# A minibinder against a bacterial methyltransferase type 11 domain-containing protein

Target sequence: MSLAPEHGVATKLNLGCGFDKREGWLNVDNFAACEPDRLLDLETTPWDLPSDAFEHVLLKHVLEHVGAAFPVFASVMQELYRVTAPGGIVEIHVPHIRHDSYWTDPTHVRPFTLETFQMFSKRANRDWAQSKANVSLIALMIDVDFELEHAEQTYEAEWSRKLRAGEVSPAELYEISRSRWNVAREIQVRLRAVK

Starting binder, 88 residues: MIEFIVEIARIDSDGRLFLFVFVASSDSDVLMNIPQDPGATVEDLELDDLHARAVEAVRTRAPDLEPDSPDGRRLRAALQRALEAARR

The predicted pose of the binder on its target:
Amino acid sequence: MSLAPEHGVATKLNLGCGFDKREGWLNVDNFAACEPDRLLDLETTPWDLPSDAFEHVLLKHVLEHVGAAFPVFASVMQELYRVTAPGGIVEIHVPHIRHDSYWTDPTHVRPFTLETFQMFSKRANRDWAQSKANVSLIALMIDVDFELEHAEQTYEAEWSRKLRAGEVSPAELYEISRSRWNVAREIQVRLRAVK
Amino acid sequence: MIEFIVEIARIDSDGRLFLFVFVASSDSDVLMNIPQDPGATVEDLELDDLHARAVEAVRTRAPDLEPDSPDGRRLRAALQRALEAARR
């Protein structure tokens, strides 16, 4: 008897897949019309998914819809940590908080900055505790440990063109995106699970 | 051929040192923002480490990128120039 589950060979998890299903991935969503491989409501925890099973977990335009209340958000982050294999990657794509696309959609309930994704590192939390920084020690509070490996911002085409033309430097553009609306469109990050 | 614009700069509104890598190809343009550890200085940065980290980041958009490829060597040269500029 094989004890391997139906997707025992799948090491890639596409959470909240919608109609963007990926071959070779376990595609999960709560909307049956999308015909996911598994129906799952991310806000209902624990998830019916195995621990330490996935080398790559993708949330593409999903996390901004999840966890309006922090305890729900925390439960989702804990499940992300649980299902991700040691050394696995969680890839997250969300709208930028200073872009109208975040605010236009009334189903968006949680904004993010790049700095948000640094808060899930126990190393950073311990450094902040030692320096007496005035921040929430979320990684320690909810017992997850993710290191932010890199982050990207995508920009409106006008700004990408200016950068390519040398009219702004990368650092200038990043500074502009921290204060001006409708400059950066999306944030994309990769978090590595530390176990 | 991938084109790179690289800058190392402290962001006034943030206070941290960042490595910026703008990646331009026929399919897309993306600006990667790689913050350094809090309190890091330009003098703490080493080219080999920056190159390895930059290659890994760029592989999210160009999965075939190898450090020793022509593109990987151009990225290393851009990083070197950015590091030298930041140290001045």

The site on this methyltransferase domain protein had two parts. A target strand, Ala151 to Tyr155, paired with the binder's third strand and also met the binder's first helix. Beside it, a largely helical stretch of the target, Ser160 to Arg178, faced the binder's sheet and one loop.

All structures were computed, and each reported effect rests on a prediction model's assessment of the interface, not on measurement. Each mutant was compared with the parent sequence, meaning the best design up to that point.

## Glutamate 7 to tyrosine and serine 13 to isoleucine

Binder Glu7, on the first strand, hydrogen-bonded to target Ser169 and the Ala171 backbone, while loop residue Ser13 bonded to target Glu175 and Arg178. The double mutant was predicted to be far worse than the parent sequence. It could not be placed reliably on the target. Lost hydrogen bonds were a plausible cause, but neither mutation could be singled out.

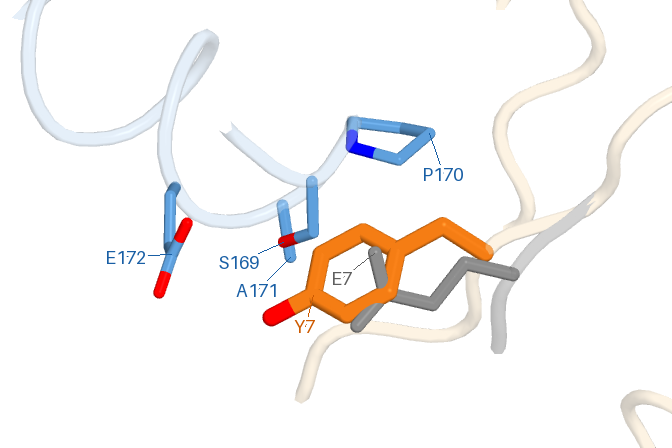
Glutamate 7 (gray) to tyrosine (orange), overlaid on the parent pose, with target Ser169, Pro170 and Ala171 in blue. Throughout, dashed lines are the polar contacts of just the one model drawn; the text follows the consensus of the predictions, so the two can differ.

## Leucine 31 to methionine

Binder Leu31, on the third strand, paired its backbone with target Gln153 and rested against Tyr155 and Pro170. The mutation was predicted to enhance affinity and was carried forward. Methionine kept those contacts and reached target Leu163, suggesting that a longer, flexible side chain suited this hydrophobic patch.

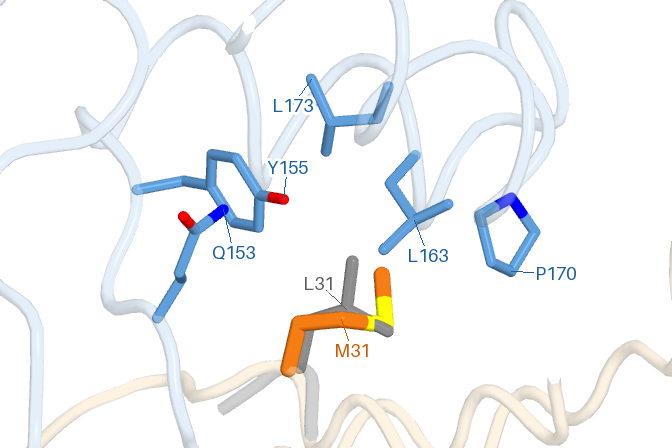
Leucine 31 to methionine, among target Gln153, Tyr155, Leu163 and Pro170.

## Phenylalanine 20 to arginine

Binder Phe20, on the second strand, covered target Pro170, Ala171 and Tyr174. With arginine, predicted affinity fell sharply. The new residue retained only Tyr174, the binder shifted, and its Glu7 lost the bond to target Ser169. A charged side chain was probably a poor substitute for a ring on this largely nonpolar surface.

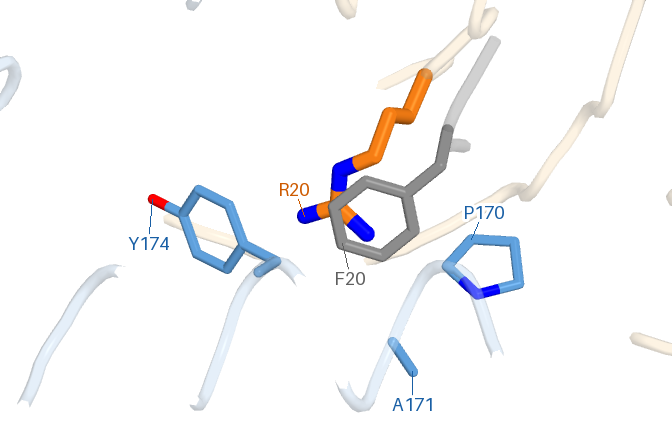
Phenylalanine 20 to arginine, facing target Pro170, Ala171 and Tyr174.

## Methionine 32 to phenylalanine

Binder Met32, on the third strand, lay against target Glu152. Applied to the parent sequence, the mutation disfavored modelled binding. The ring added target His150, but binder Ile5, Ile11 and Ser13 lost contacts with the helical stretch, so its bulk may have disturbed the fit elsewhere.

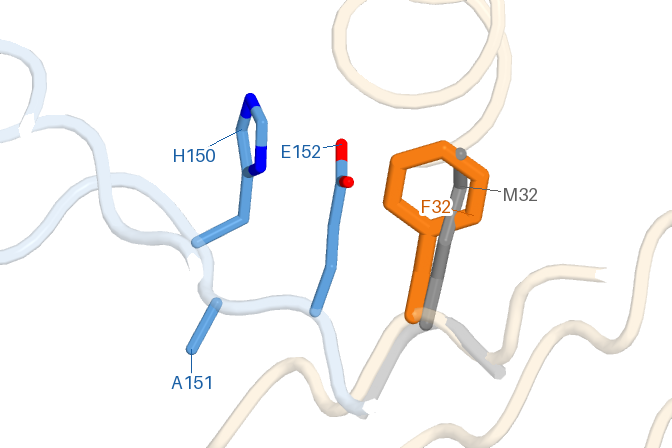
Methionine 32 to phenylalanine, beside target His150, Ala151 and Glu152.

## Glutamate 7 to phenylalanine and arginine 61 to asparagine

Binder Glu7 bonded to target Ser169 and Ala171. Arg61, on the binder's first helix, formed a salt bridge with target Glu152 and a hydrogen bond with Gln188. The computed result was much worse than for the parent sequence, and no dependable binding arrangement emerged. Removing polar anchors from both parts of the site may have been responsible.

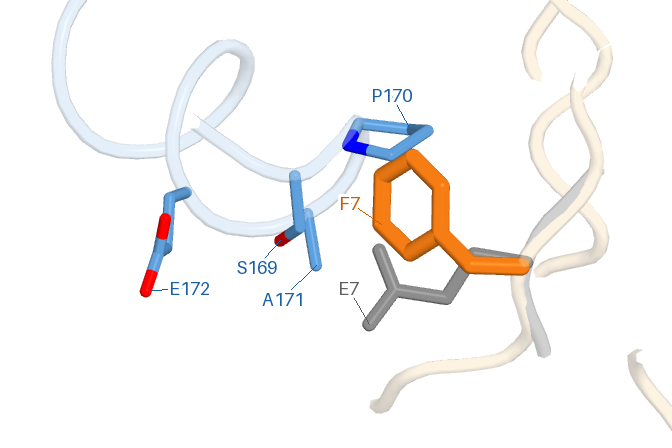
Glutamate 7 to phenylalanine, overlaid on the parent pose near target Ser169, Pro170 and Ala171.

## Isoleucine 11 to threonine

Binder Ile11, on the first strand, touched target Ala171, Tyr174 and Glu175. The mutation was predicted to preserve affinity and was not retained. Threonine kept only Tyr174, suggesting that the other contacts mattered little or were offset by a new one between binder Pro38 and target Arg123.

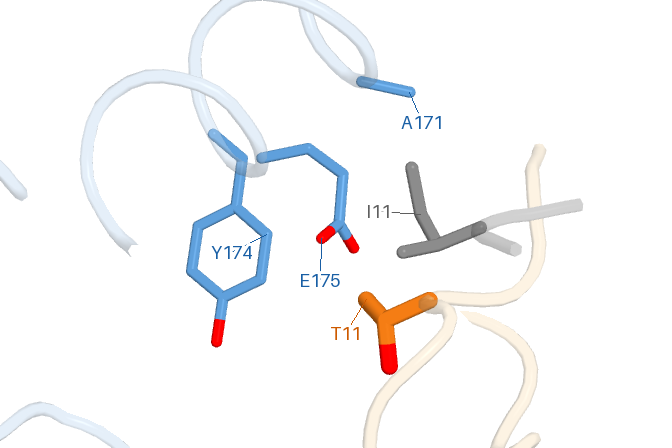
Isoleucine 11 to threonine, with target Ala171, Tyr174 and Glu175.

## Valine 30 to glycine and methionine 31 to leucine

On the binder's third strand, Val30 met target Glu152, and Met31 lay against target Tyr155, Leu163 and Pro170. With both mutations, expected affinity stayed about where it was, and the parent sequence stood. Glycine only grazed the target and leucine lost Leu163, although backbone pairing with Gln153 survived. The contacts did not explain why undoing the earlier gain cost so little here.

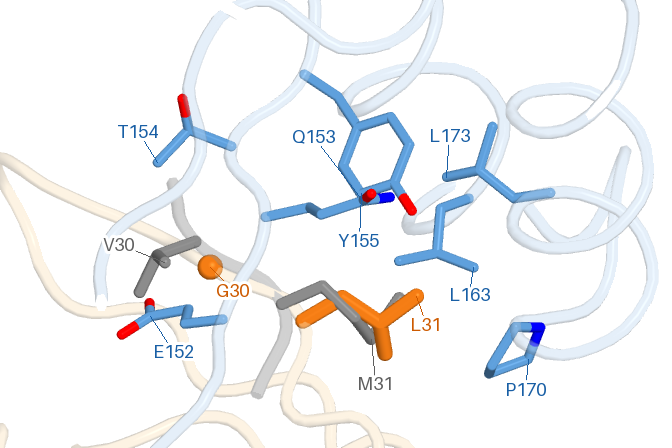
Valine 30 to glycine and methionine 31 to leucine, near target Glu152, Gln153, Tyr155 and Leu163.

## Asparagine 33 to isoleucine

Binder Asn33, on the third strand, paired its backbone with target Ala151 and touched Tyr174. The mutation favored predicted binding and joined Met31 in the parent sequence. Isoleucine kept those interactions and added packing against target Leu114, Ala151 and Gln153. Its nonpolar, beta-branched side chain probably filled the space better while also suiting a strand.

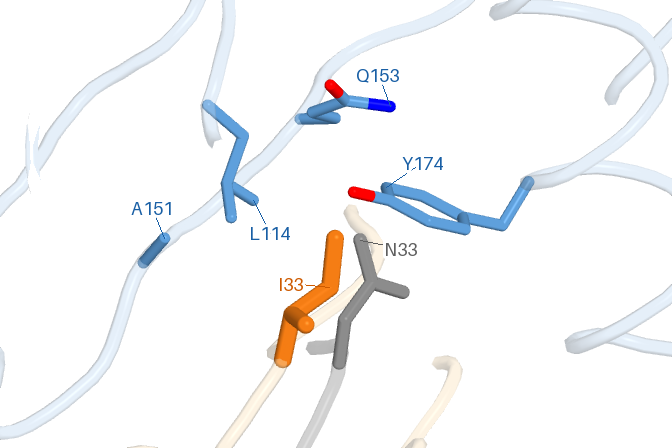
Asparagine 33 to isoleucine, among target Leu114, Ala151, Gln153 and Tyr174.

## Isoleucine 33 to histidine and glutamate 56 to tyrosine

Binder Ile33 sat among target Leu114, Ala151, Gln153 and Tyr174, while Glu56, on the binder's first helix, lay near the similarly charged target Glu149. This mutant was modelled as worse than the parent sequence. Histidine kept the same neighbors, and tyrosine hydrogen-bonded to Glu149. A polar ring at position 33 may have outweighed the relief of charge repulsion, but the mutations were not tested separately.

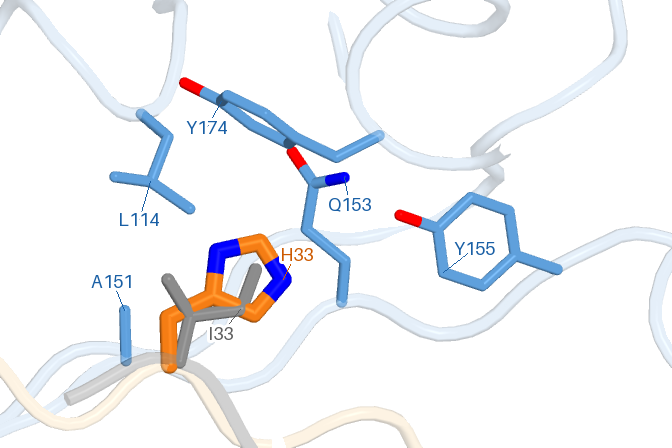
Isoleucine 33 to histidine, with target Leu114, Ala151, Gln153 and Tyr174.

## Aspartate 37 to arginine

Binder Asp37, in a loop, only brushed target Arg123. The charge reversal was predicted to leave affinity about the same and was not kept. Arginine found no lasting partner, consistent with a position at the margin of the interface.

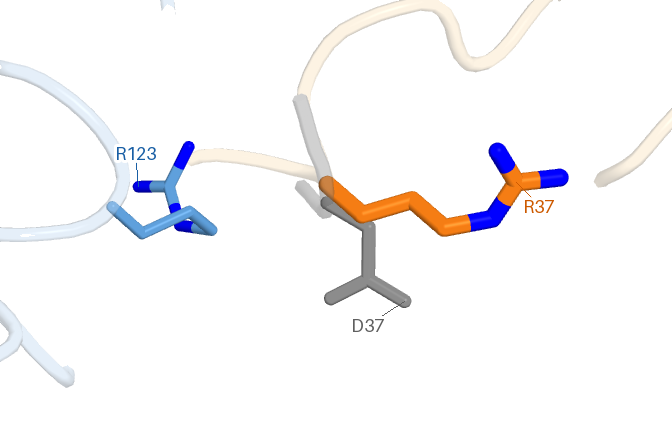
Aspartate 37 to arginine, with target Arg123.

## Valine 30 to glutamate and isoleucine 33 to tyrosine

Binder Val30 touched target Glu152, and Ile33 occupied the space beside target Gln153 and Tyr174. With these mutations, computed affinity fell. Glutamate hydrogen-bonded to target Thr154 but brought a negative charge near Glu152, while tyrosine added a bond to target Tyr155. Repulsion, crowding by the ring, or both may have cost more than the new bonds supplied.

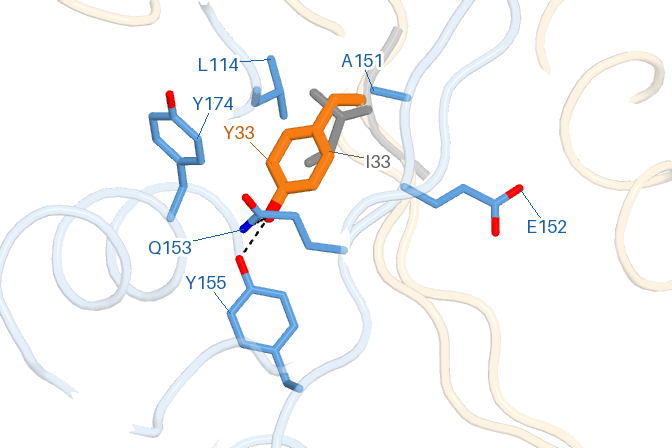
Isoleucine 33 to tyrosine, near target Glu152, Gln153, Tyr155 and Tyr174.

## Glutamate 7 to alanine

Binder Glu7 lay across target Pro170 and Ala171, bonding to Ser169 and the Ala171 backbone. Shortening it to alanine disfavored binding in the prediction. Only the Pro170 contact remained. A carboxylate can accept hydrogen bonds from exposed backbone amides at the start of a helix, and losing that interaction probably contributed.

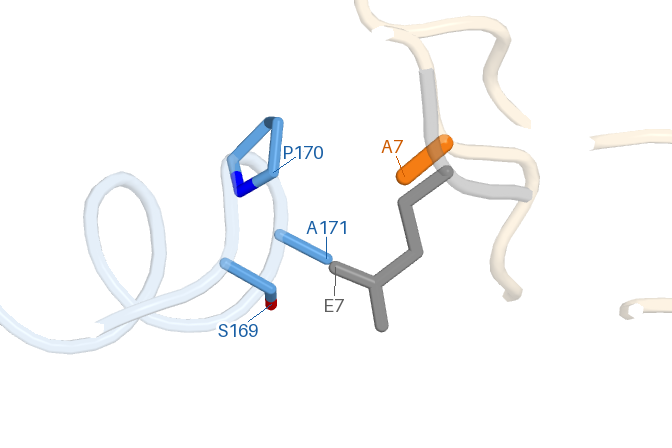
Glutamate 7 to alanine, facing target Ser169, Pro170 and Ala171.

## Serine 25 to leucine

Binder Ser25, on the second strand, hydrogen-bonded through its backbone to target Arg164. The mutant was computed to be roughly equivalent to the parent sequence, which stayed unchanged. Leucine made no persistent target contact, so that bond appeared dispensable.

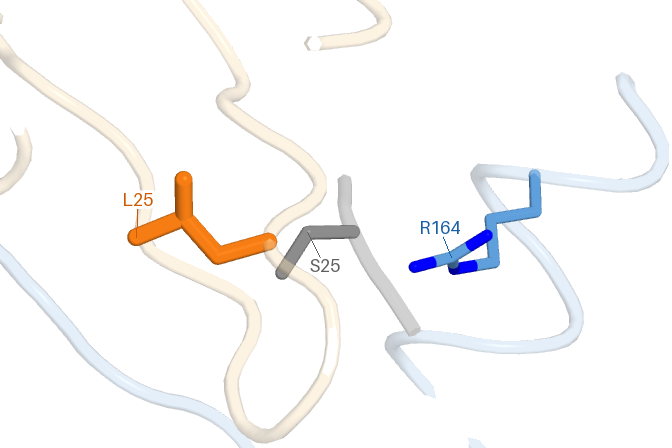
Serine 25 to leucine, with target Arg164.

## Serine 13 to histidine and isoleucine 34 to phenylalanine

Binder Ser13 no longer held a stable target contact in this parent sequence, and Ile34, on the third strand, only skimmed target Glu149 and His150. The pair was predicted to enhance affinity, and both were carried forward. Histidine hydrogen-bonded to target Glu175 and Arg178 and leaned on the latter, while phenylalanine settled against target His150. Either or both could have helped by engaging an underused edge of the site.

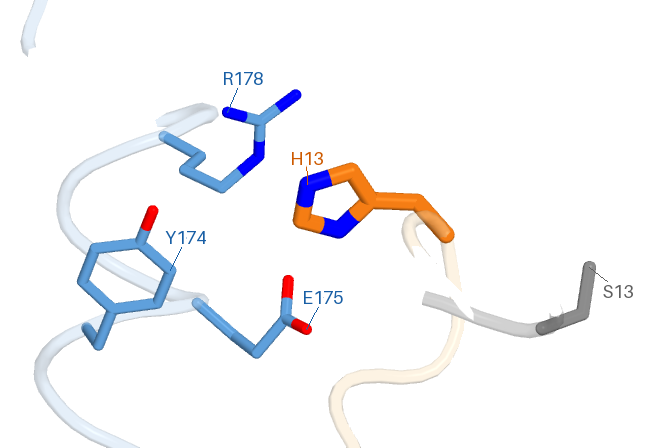
Serine 13 to histidine, with the earlier binder overlaid on the new pose, near target Tyr174, Glu175 and Arg178.

## Glutamate 7 to methionine

Binder Glu7 still bonded to target Ser169 and the Ala171 backbone. With methionine, modelled affinity dropped. The side chain touched Ser169, Pro170 and Ala171 without hydrogen bonding, and binder Phe20 lost contact with Pro170 and Ala171. Together with the alanine result, this suggested that position 7 needed its polar end as well as its reach.

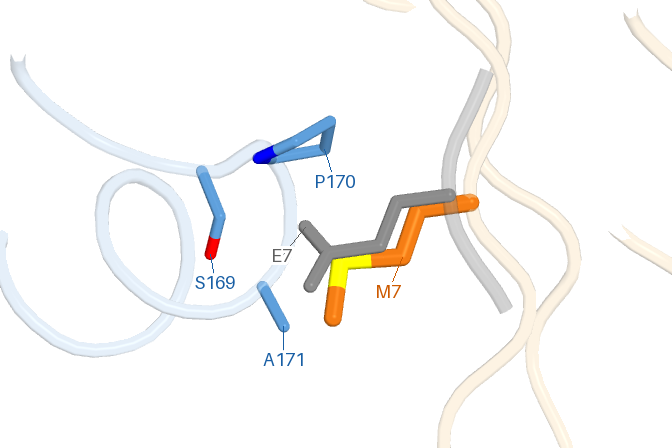
Glutamate 7 to methionine, beside target Ser169, Pro170 and Ala171.

## Histidine 13 to aspartate

Binder His13 bonded to target Glu175 and Arg178. Applied to the parent sequence, the mutation was about neutral for predicted binding, and histidine stayed. Aspartate formed a salt bridge with Arg178, which may have compensated for the lost interactions.

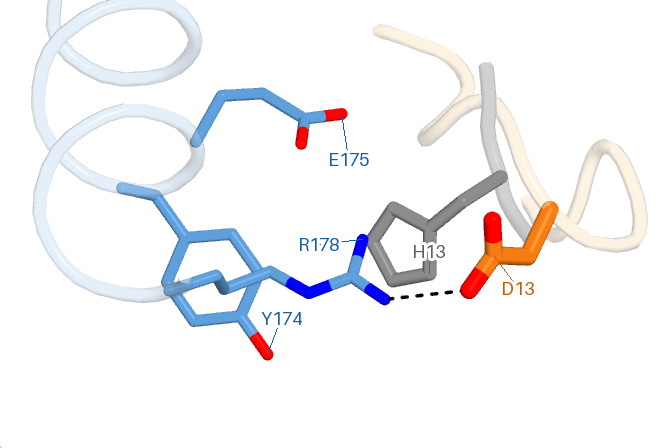
Histidine 13 to aspartate, with target Tyr174, Glu175 and Arg178.

## Phenylalanine 22 to isoleucine

Binder Phe22, on the second strand, rested on target Ser160 and Leu163. The mutant was predicted to bind less well than the parent sequence. Isoleucine touched target Pro170 instead, suggesting that hydrophobicity without the ring's reach was insufficient.

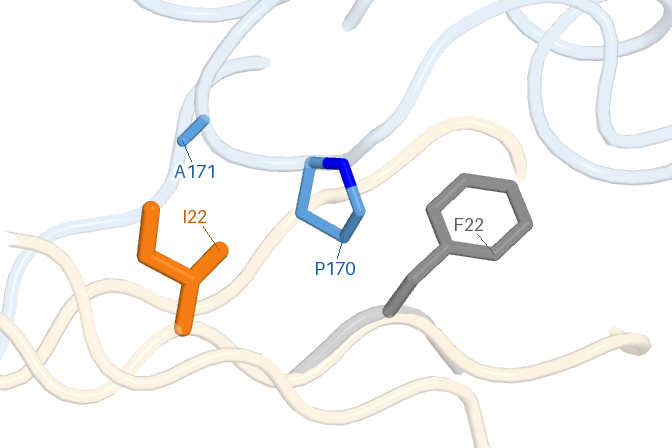
Phenylalanine 22 to isoleucine, with the earlier binder overlaid on the new pose, near target Pro170 and Ala171.

## The final design and what the predictions favored

Best design overall: MIEFIVEIARIDHDGRLFLFVFVASSDSDVMMIFPQDPGATVEDLELDDLHARAVEAVRTRAPDLEPDSPDGRRLRAALQRALEAARR

It carried leucine 31 to methionine, asparagine 33 to isoleucine, serine 13 to histidine and isoleucine 34 to phenylalanine. Its interface was confidently modelled, and its predicted binding was far better than that of the starting binder.

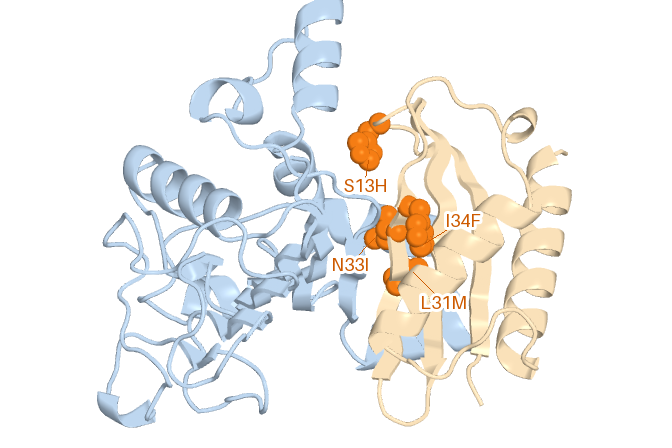
The final complex, with the target pale blue, the binder pale orange and the mutated side chains as orange spheres.

The predictions favored a binder strand paired with target Ala151 and Gln153 and bearing nonpolar side chains, with methionine at binder position 31 and isoleucine at 33. Against the target's helical stretch, they favored aromatic rings: binder Phe20 over Pro170, Ala171 and Tyr174, and binder Phe22 against Ser160 and Leu163.

Around this core, they favored glutamate at binder position 7, bonding to target Ser169 and the Ala171 backbone. Histidine or aspartate served at position 13, facing target Arg178. Binder Phe34 on target His150 and binder Arg61 on target Glu152 belonged to the best interface, although neither contribution was isolated. Binder positions 11, 25 and 37 tolerated the substitutions tried.

The predictions argued against removing the carboxylate at binder position 7, putting arginine at 20, shrinking the side chain at 22 or placing phenylalanine at 32. Polar rings at 33 and an acid at 30, near target Glu152, were also suspect, though only on the evidence of double mutants.